The target was a methyltransferase domain-containing protein from Desulfovibrio: MKRPAAHAREMPGTGGAPSAGKGRPPGHEPSRPADVVMARFVLEAQFHLLERALAAWPRRAAALLDVNCGSGALLPCLWACGFEVDAVEADAAARARAQTRCPSATIMAGRDDDLPVEDDAYDWVLLHLQEPHRLVPALAEARRVARRGFAVTFWNRHSLAGLCARLARASLPGPAASWWEVRGALRRLGLGPGGTASLSVLAAPMNTWRKASPLAACNHWLTGLPLGAWGVFRCFLGGGGSVTPLALRLGARLGRGMDERLGPPEPALEYGRKSFSARARDCDREGRVP

The starting design was a 93-residue minibinder: MRRFNATVLYHNFATEEGDVVATRTYPAEVDFPDEDLEWDVKKAYVRAVVLEHIEADPDVGPGYLYASVFAFDLDGPNPDKPAYAWLFWKPED

Predicted starting complex, target first:
Amino acid sequence: MKRPAAHAREMPGTGGAPSAGKGRPPGHEPSRPADVVMARFVLEAQFHLLERALAAWPRRAAALLDVNCGSGALLPCLWACGFEVDAVEADAAARARAQTRCPSATIMAGRDDDLPVEDDAYDWVLLHLQEPHRLVPALAEARRVARRGFAVTFWNRHSLAGLCARLARASLPGPAASWWEVRGALRRLGLGPGGTASLSVLAAPMNTWRKASPLAACNHWLTGLPLGAWGVFRCFLGGGGSVTPLALRLGARLGRGMDERLGPPEPALEYGRKSFSARARDCDREGRVP
Amino acid sequence: MRRFNATVLYHNFATEEGDVVATRTYPAEVDFPDEDLEWDVKKAYVRAVVLEHIEADPDVGPGYLYASVFAFDLDGPNPDKPAYAWLFWKPED
């Protein structure tokens, strides 16, 4: 039995540079082209999913907190979407690398179950689940900090790629969680299906995660079903019941554009500059200057 | 004519940590046909000018996968914060 996707375990957000390489001559390049091809494919798929899942969020100068940003692979993408992005990461080495990738972001030290920010400090929170056993307290912190909504991303244990990886004694690129445990945790926090939407991407096995694969298009298709290896649940706060975009779920399943029913995007020009003020108000709440 | 300063970071992520393997800064002067253009339209004009600089600069190093760009509006109210940002993927062979 051949292992179909052993290289995938070492790519996004994992693996450190060997310290022995520090003294190597100039001009040395990373020497694993297949790992690079897969990492690019995965990042493109992740950006595609986030762009679509977050499309309903007013973005121009909206403050977004990226929780568990790792080495910051997604931070430039979030800035490109139009958010003003800050981040939280517990690991100091990862924060340092994330800062080089996004010099304009504030990258704070902190845990996902104890975020170093005030209630309602950010318009949107994006939580990347890194410790599945902290799922509920991490979601509770995301809800506490988010004024308007939050989302949680995770590697889906029950995806086709997850199943195939387990059969091949390999693993997904990051810590995997149960789709239904994430949904159940959201329900326990009072976030039922009326305010929650889901999407996933990378629906085919990991050995097809490359542009040259005949299944590349399948891996880019977005679905509301728990088939994709990388998933997101997006939650609106303060909106009641049926305002959750049905079009996002139907569009992911049917491929149809029902996005016009979500309402117009916000104008950008004169109001977007206030998001750093929300963070500054956070700093000034204890009697500090605004 | 609006003046922008575009900082371009070229990324490699063959390792988990990833690296910025090159940084470039380009001045970008953009002539908006109408100052009341929507944000997305203004972004596209700035993007086009920055992309010309990126494509004209042949010596960016061999090992990058994508570039991230932060464009600072030097004539705007917040010149120390990015007004626009993008990703440019390295073309595949």
């Amino acid at each position: 039995m051949k292992r179909p996707a052993a290289h995938a375990r070492e790519m996004p957000g994992t693996g450190g540079a060997p310290s022995a390489g520090k003294g190597r001559p100039p001009g040395h390049e990373p020497s694993r082209p297949a790992d690079v091809v897969m990492a690019r494919f995965v990042l493109e798929a992740q950006f595609h999913l986030l762009e679509r899942a977050l499309a309903a969020w007013p973005r121009r100068a909206a403050a977004l907190l990226d929780v568990n940003c790792g080495s910051g692979a997604l931070l430039p993408c979030l800035w490109a979407c139009g958010f003003e992005v800050d981040a939280v990461e517990a690991d100091a080495a990862a924060r340092a690398r994330a800062q080089t990738r996004c010099p304009s972001a504030t990258i704070m030290a902190g845990r996902d179950d104890d975020l170093p920010v005030e209630d309602d400090a950010y318009d949107w929170v994006l939580l990347h689940l890194q410790e599945p056993h902290r799922l509920v307290p991490a979601l509770a912190e995301a809800r506490r900090v988010a004024r308007r909504g939050f989302a949680v991303t995770f590697w889906n244990r029950h995806s086709l790629a997850g199943l195939c990886a387990r059969l091949a004694r390999a693993s997904l690129p990051g810590p995997a969680a149960s789709w239904w445990e994430v949904r159940g945790a959201l329900r326990r926090l009072g976030l039922g299906p009326g305010g929650t939407a889901s999407l996933s991407v990378l629906a085919a096995p990991m050995n097809t995660w490359r542009k040259a694969s005949p299944l590349a298009a399948c891996n880019h298709w977005l679905t509301g079903l728990p088939l994709g290896a990388w998933g997101v649940f997006r939650c609106f706060l303060g909106g009641g019941g049926s305002v959750t975009p049905l079009a996002l779920r139907l569009g992911a399943r049917l491929g149809r554009g029902m996005d016009e029913r979500l309402g117009p995007p916000e104008p950008a020009l004169e109001y977007g500059r206030k998001s750093f003020s929300a963070r500054a108000r956070d700093c000034d709440r204890e009697g500090r200057v605004p | 004519m609006r003046r922008f300063n575009a900082t371009v970071l070229y990324h490699n992520f063959a390792t988990e940590e990833g690296d910025v393997v090159a940084t470039r800064t380009y001045p970008a002067e953009v002539d908006f046909p109408d100052e009341d253009l929507e944000w997305d339209v203004k972004k596209a004009y700035v993007r086009a000018v920055v992309l010309e600089h990126i494509e004209a600069d042949p010596d960016v190093g061999p090992g990058y996968l994508y570039a991230s760009v932060f464009a600072f509006d030097l004539d705007g109210p917040n010149p120390d914060k990015p007004a626009y940002a993008w990703l440019f993927w390295k073309p595949e062979d």

The site was mostly helical. Target residues L43, P76, C77, W79 and A80 formed a hydrophobic surface under the binder's third and fourth strands, flanked by the target's R40 on one side and its R97 and R101 on the other. Nothing was measured in a lab: every structure and outcome here was a computational prediction. Each round tested one edit against the parent sequence, the best design up to that point.

Round 1 tried A85V on the binder's fourth strand, where the alanine rested against target W79. Under A85V, predicted binding was worse. The variant could not be placed reliably on the target, so its contacts were unknown, but the tryptophan probably left little room for a branched side chain.

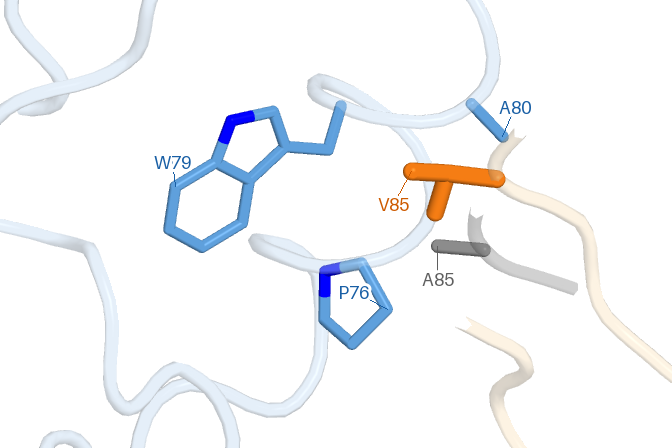
A85V near target P76, W79 and A80, with the old side chain gray, the new one orange and target residues blue. Throughout, dashed lines are the polar contacts of just the one model drawn; the text follows the consensus of the predictions, so the two can differ.

Round 2 made L37M, at a loop leucine with no lasting target contact. For the L37M variant, the predicted affinity held about steady. The binder shifted, but methionine found no partner either, consistent with a conservative swap outside the interface.

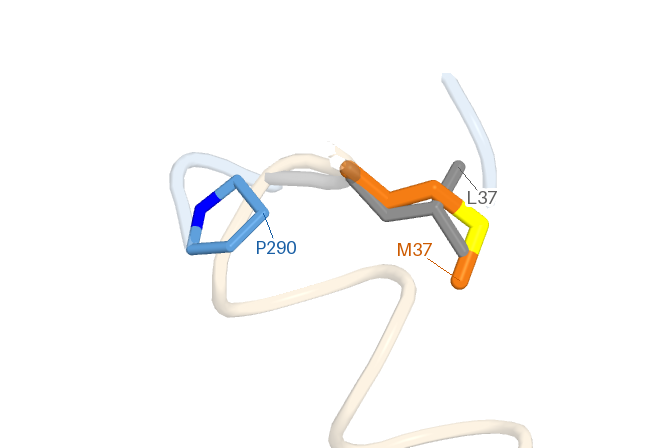
L37M, shown with target P290.

Round 3 tested K81Y, at a loop lysine that also lacked a steady partner. Grafting K81Y onto the parent sequence loosened its modelled grip on the target. No dependable arrangement of the complex emerged, and the parent's contacts did not explain the loss.

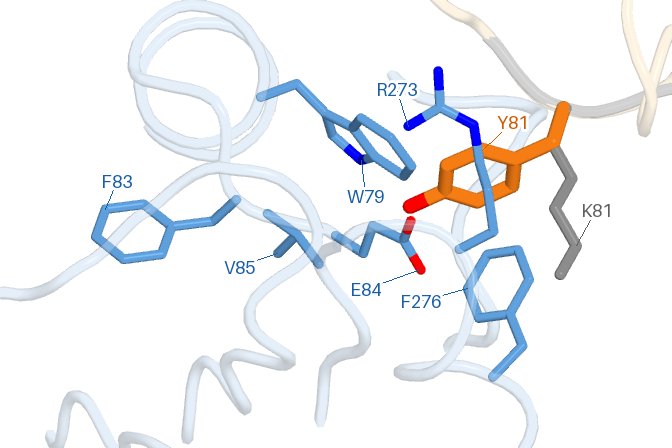
K81Y, with target residues including W79, F83 and E84.

Round 4 brought L65D to the third strand, where leucine lay against target V36. It appeared that L65D left predicted affinity higher, and the variant became the parent sequence. The aspartate formed a salt bridge with target R32 and a backbone hydrogen bond to target R40. As the binder shifted, its G18 also gained a backbone hydrogen bond to target R101. With arginines so close, a carboxylate probably suited this spot better than a hydrocarbon.

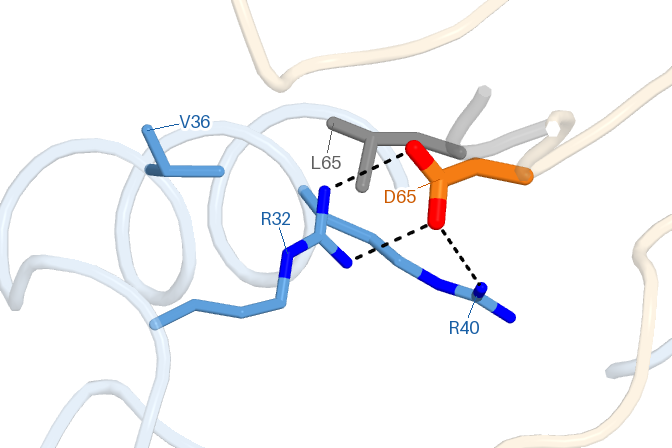
L65D among target R32, V36 and R40.

Round 5 tried F88Y, at a fourth-strand phenylalanine that made no consistent target contact. F88Y was predicted to be unfavorable for binding. The binder moved and the tyrosine likewise engaged nothing steadily, leaving no direct explanation for the cost of the hydroxyl.

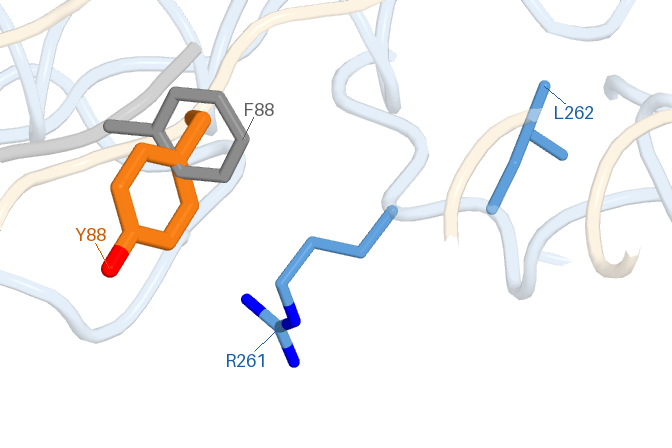
F88Y, shown with target R261 and L262.

Round 6 returned to the alanine facing target W79, with A85F. The computed result was far weaker binding, and the binder had no reliable placement. Since valine had hurt and the larger phenylalanine hurt badly, I read this as a close approach with space for little more than a methyl group.

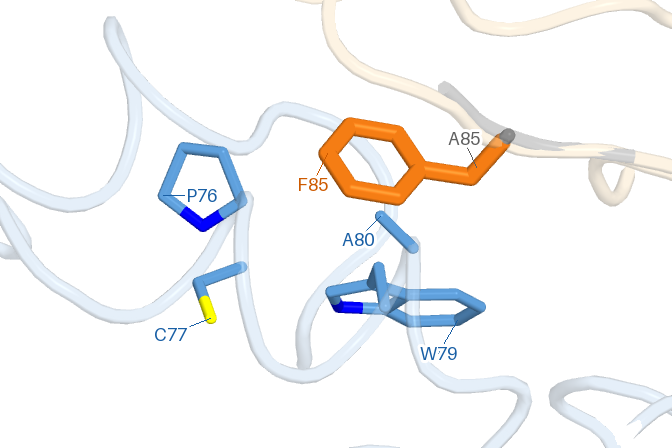
A85F near target P76, C77, W79 and A80.

Round 7 made E16G in a binder loop. The glutamate had a backbone hydrogen bond to target S71 in the starting design, but no steady contact in the current parent. Under E16G, modelled binding was better, and the edit was kept. Glycine only grazed target V36 and A39, while the binder shifted and its E17 settled against target R97. A more flexible backbone may have helped that neighbor into position.

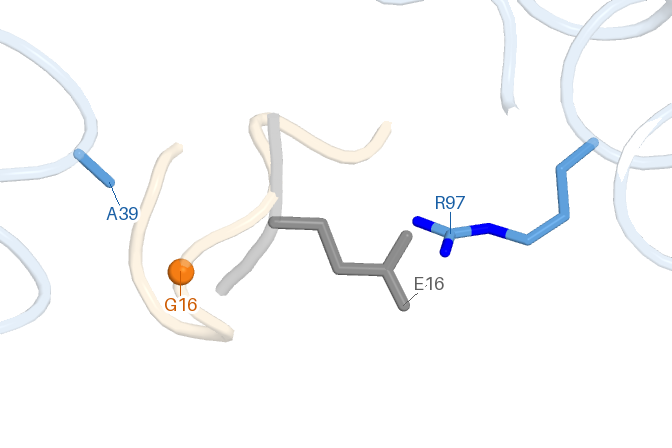
E16G, shown with target A39 and R97.

Round 8 placed A14L in the same loop, where alanine just brushed target R32 and V36. For the A14L variant, predicted affinity declined sharply. Leucine did press against target V36, but with the whole binder sitting differently. The extra bulk may not have fitted the earlier arrangement, so a closer local contact came at the wider interface's expense.

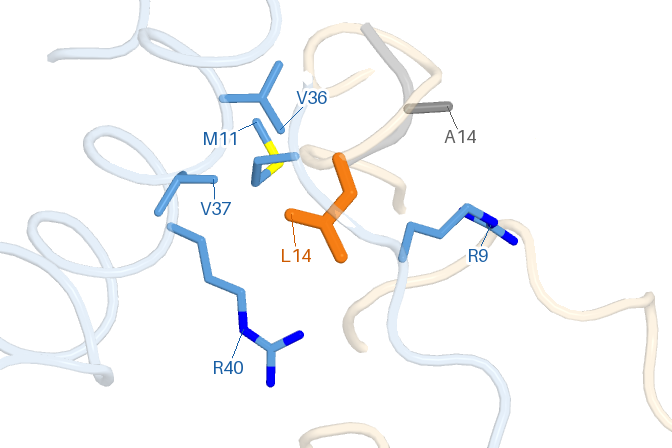
A14L, with target residues including V36, V37 and R40.

Round 9 tested Y66F, removing the hydroxyl from a third-strand tyrosine that leaned on target L43. Grafting Y66F onto the parent sequence greatly loosened its predicted grip. The complex was too uncertain to read contacts from. Because the ring remained, the hydroxyl presumably mattered, although no hydrogen bond from it to the target had been seen.

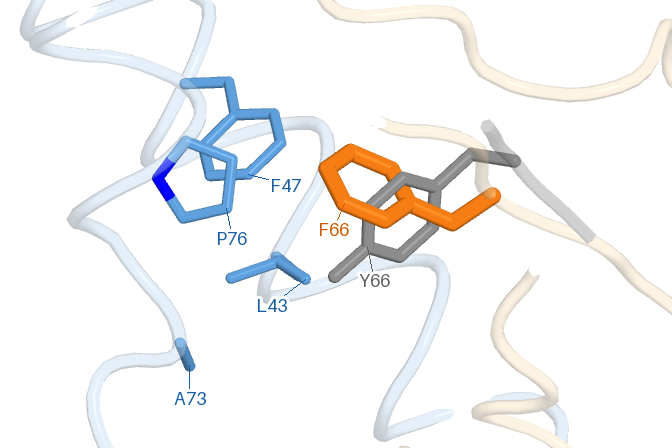
Y66F near target L43, F47, A73 and P76.

Round 10 tried W86T on the fourth strand, where tryptophan made only glancing contact with target A80. W86T seemed to leave computed affinity higher, and it joined the parent sequence. Threonine touched that alanine just as lightly, but the binder adjusted and its W39 came back against target G82. Threonine's preference for strands may have helped, or losing the indole may have let the binder seat better.

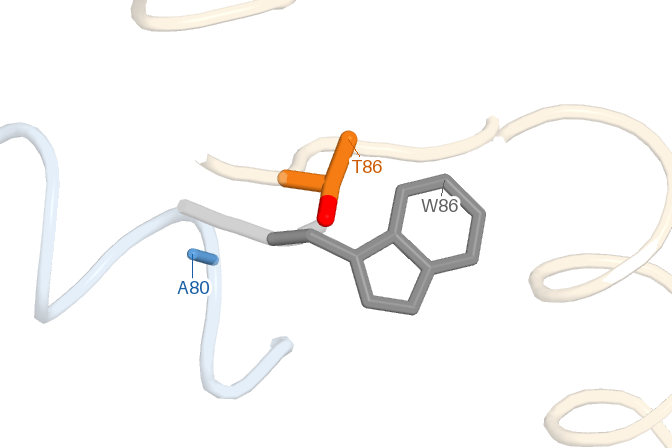
W86T beside target A80.

Round 11 edited that threonine, still skimming target A80, with T86Y. The edit was roughly neutral for predicted binding, so threonine stayed. Tyrosine kept the faint contact, while binder N12 lost a hydrogen bond to target R32. If a large ring served about as well, the previous gain more likely came from removing tryptophan than from anything particular to threonine.

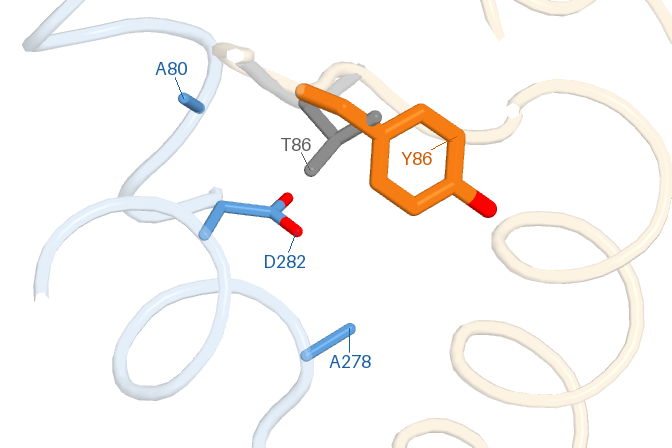
T86Y, shown with target A80, A278 and D282.

Round 12 made F13Y, at a loop phenylalanine nestled against target A39, R40 and L43. Computed binding for F13Y was weaker. Tyrosine retained target A39 and L43 but not R40, and in the shifted complex binder N12 lost its bond to target R32. A hydroxyl was probably hard to accommodate in this largely nonpolar contact.

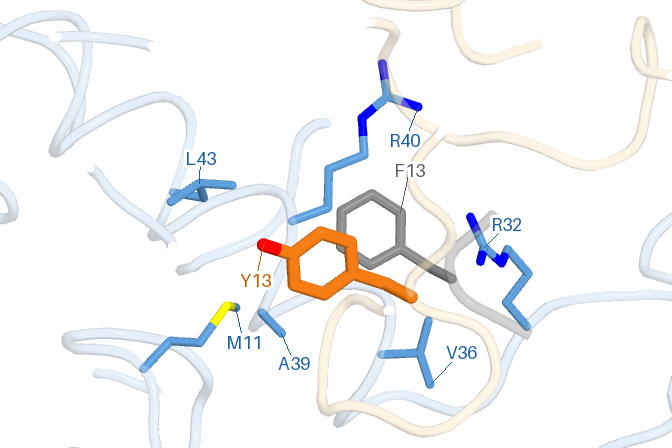
F13Y, with target residues including A39, R40 and L43.

Round 13 tested E92Y near the binder's C terminus. The glutamate lay against target R40 and K211 and paired with the arginine's charge, but also sat close to the negative target E44. Under E92Y, predicted binding was essentially unaffected, and the edit was not kept. Tyrosine contacted target E29, R40, E44 and K211 and hydrogen-bonded to that E44. Those gains may have been offset by losing the salt bridge and binder N12's hydrogen bond.

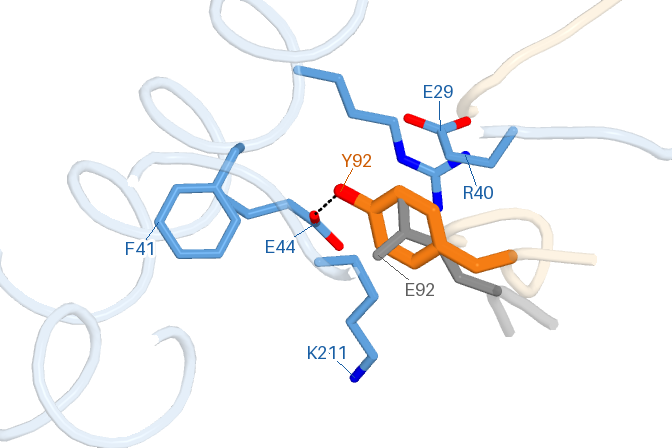
E92Y among target E29, R40, F41, E44 and K211.

Round 14 tried D40V in the binder's first helix. This aspartate had originally paired with target R60, but by now had no steady partner. Grafting D40V onto the parent sequence left its expected grip about unchanged, and aspartate stayed. Valine made no lasting contact either, which suggested a peripheral position, although the binder shifted and its E92 lost the salt bridge to target R40.

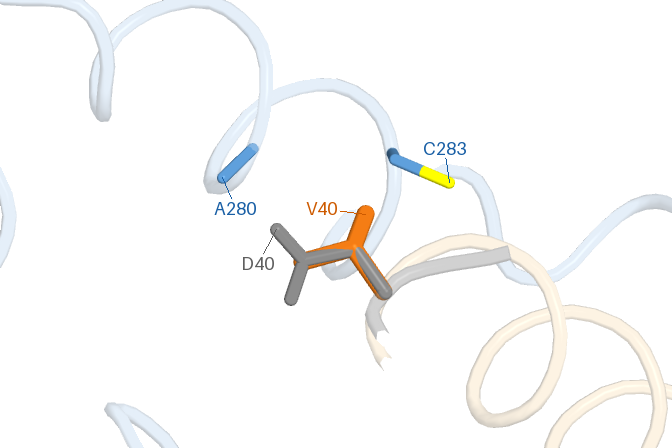
D40V, shown with target A280 and C283.

Round 15 made G18Q, at the loop glycine whose backbone bonded to target R101. G18Q appeared to leave predicted affinity where it was, and was not carried forward. Glutamine lay against target A73 and R101, with backbone hydrogen bonds to target R97 and R101. However, binder E17 lost its backbone bond to that R101 and binder D19 lost its salt bridge to it, so the loop probably just traded one set of interactions for another.

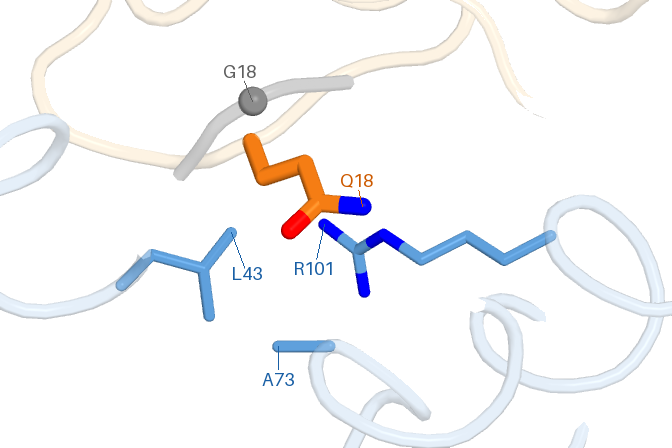
G18Q near target L43, A73 and R101.

Round 16 tested L87A on the fourth strand, where leucine sat among target F47, C77 and A80. L87A seemed to leave modelled affinity far lower. The binder no longer had a convincing placement, most likely because alanine was too short to fill this central hydrophobic patch.

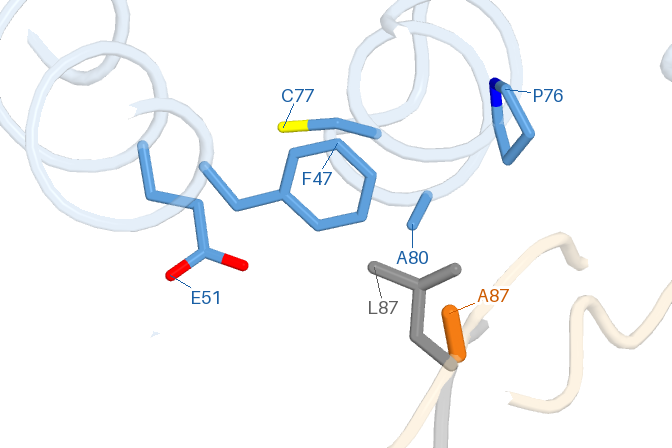
L87A, with target residues including F47, C77 and A80.

Round 17 tried E92D, shortening the acidic side chain that met target R40 and K211. E92D was about neutral for computed binding, and glutamate stayed. Aspartate preserved the salt bridge to target R40, the contact with target K211 and the closeness to target E44, while binder N12 again lost its hydrogen bond. With glutamate, aspartate and tyrosine all comparable, this looked like a permissive edge.

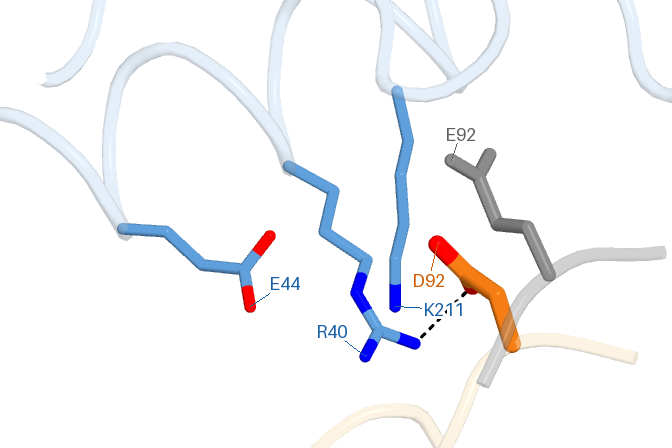
E92D among target R40, E44 and K211.

The best design carried L65D, E16G and W86T, had a confidently modelled interface, and was predicted to bind far better than the start: MRRFNATVLYHNFATGEGDVVATRTYPAEVDFPDEDLEWDVKKAYVRAVVLEHIEADPDVGPGYDYASVFAFDLDGPNPDKPAYATLFWKPED

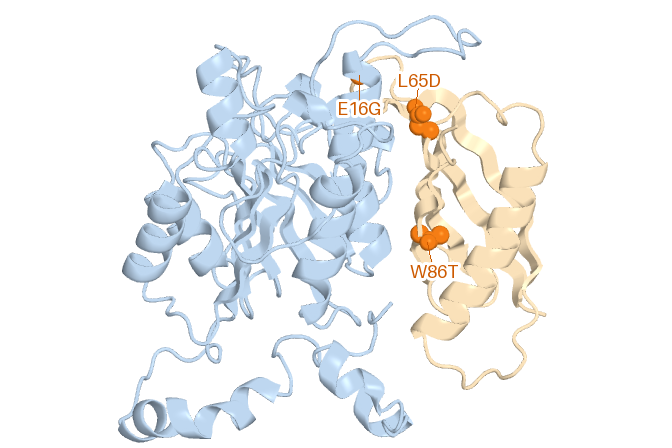
The final complex, with the target pale blue, the binder pale orange and the L65D, E16G and W86T positions as orange spheres.

For this target, the predictions favored a closely fitted hydrophobic center. That meant a substantial nonpolar side chain at binder L87 against target F47, C77 and A80, a small one at binder A85 under target W79, and binder F13 and Y66 against target L43. Those two rings had opposite preferences, with the hydroxyl favored at 66 and disfavored at 13. Binder F70 and W89 added aromatic packing, though neither was edited.

Around that center, the predictions favored acidic binder residues facing the target's arginines, most clearly D65 at target R32 and R40. Binder E17 and D19, both untested, engaged target R97 and R101, and glycine was preferred to glutamate next door at 16. Binder position 86 did better with threonine than tryptophan and also accepted tyrosine, while 18, 37, 40 and 92 tolerated the edits tried.

The predictions argued against enlarging binder A14 or A85, trimming L87, or putting tyrosine at 13, 88 or 81, where the binder's lysine ultimately paired with target E84. Extra contacts at the rim brought no predicted benefit when they displaced ones the binder already made.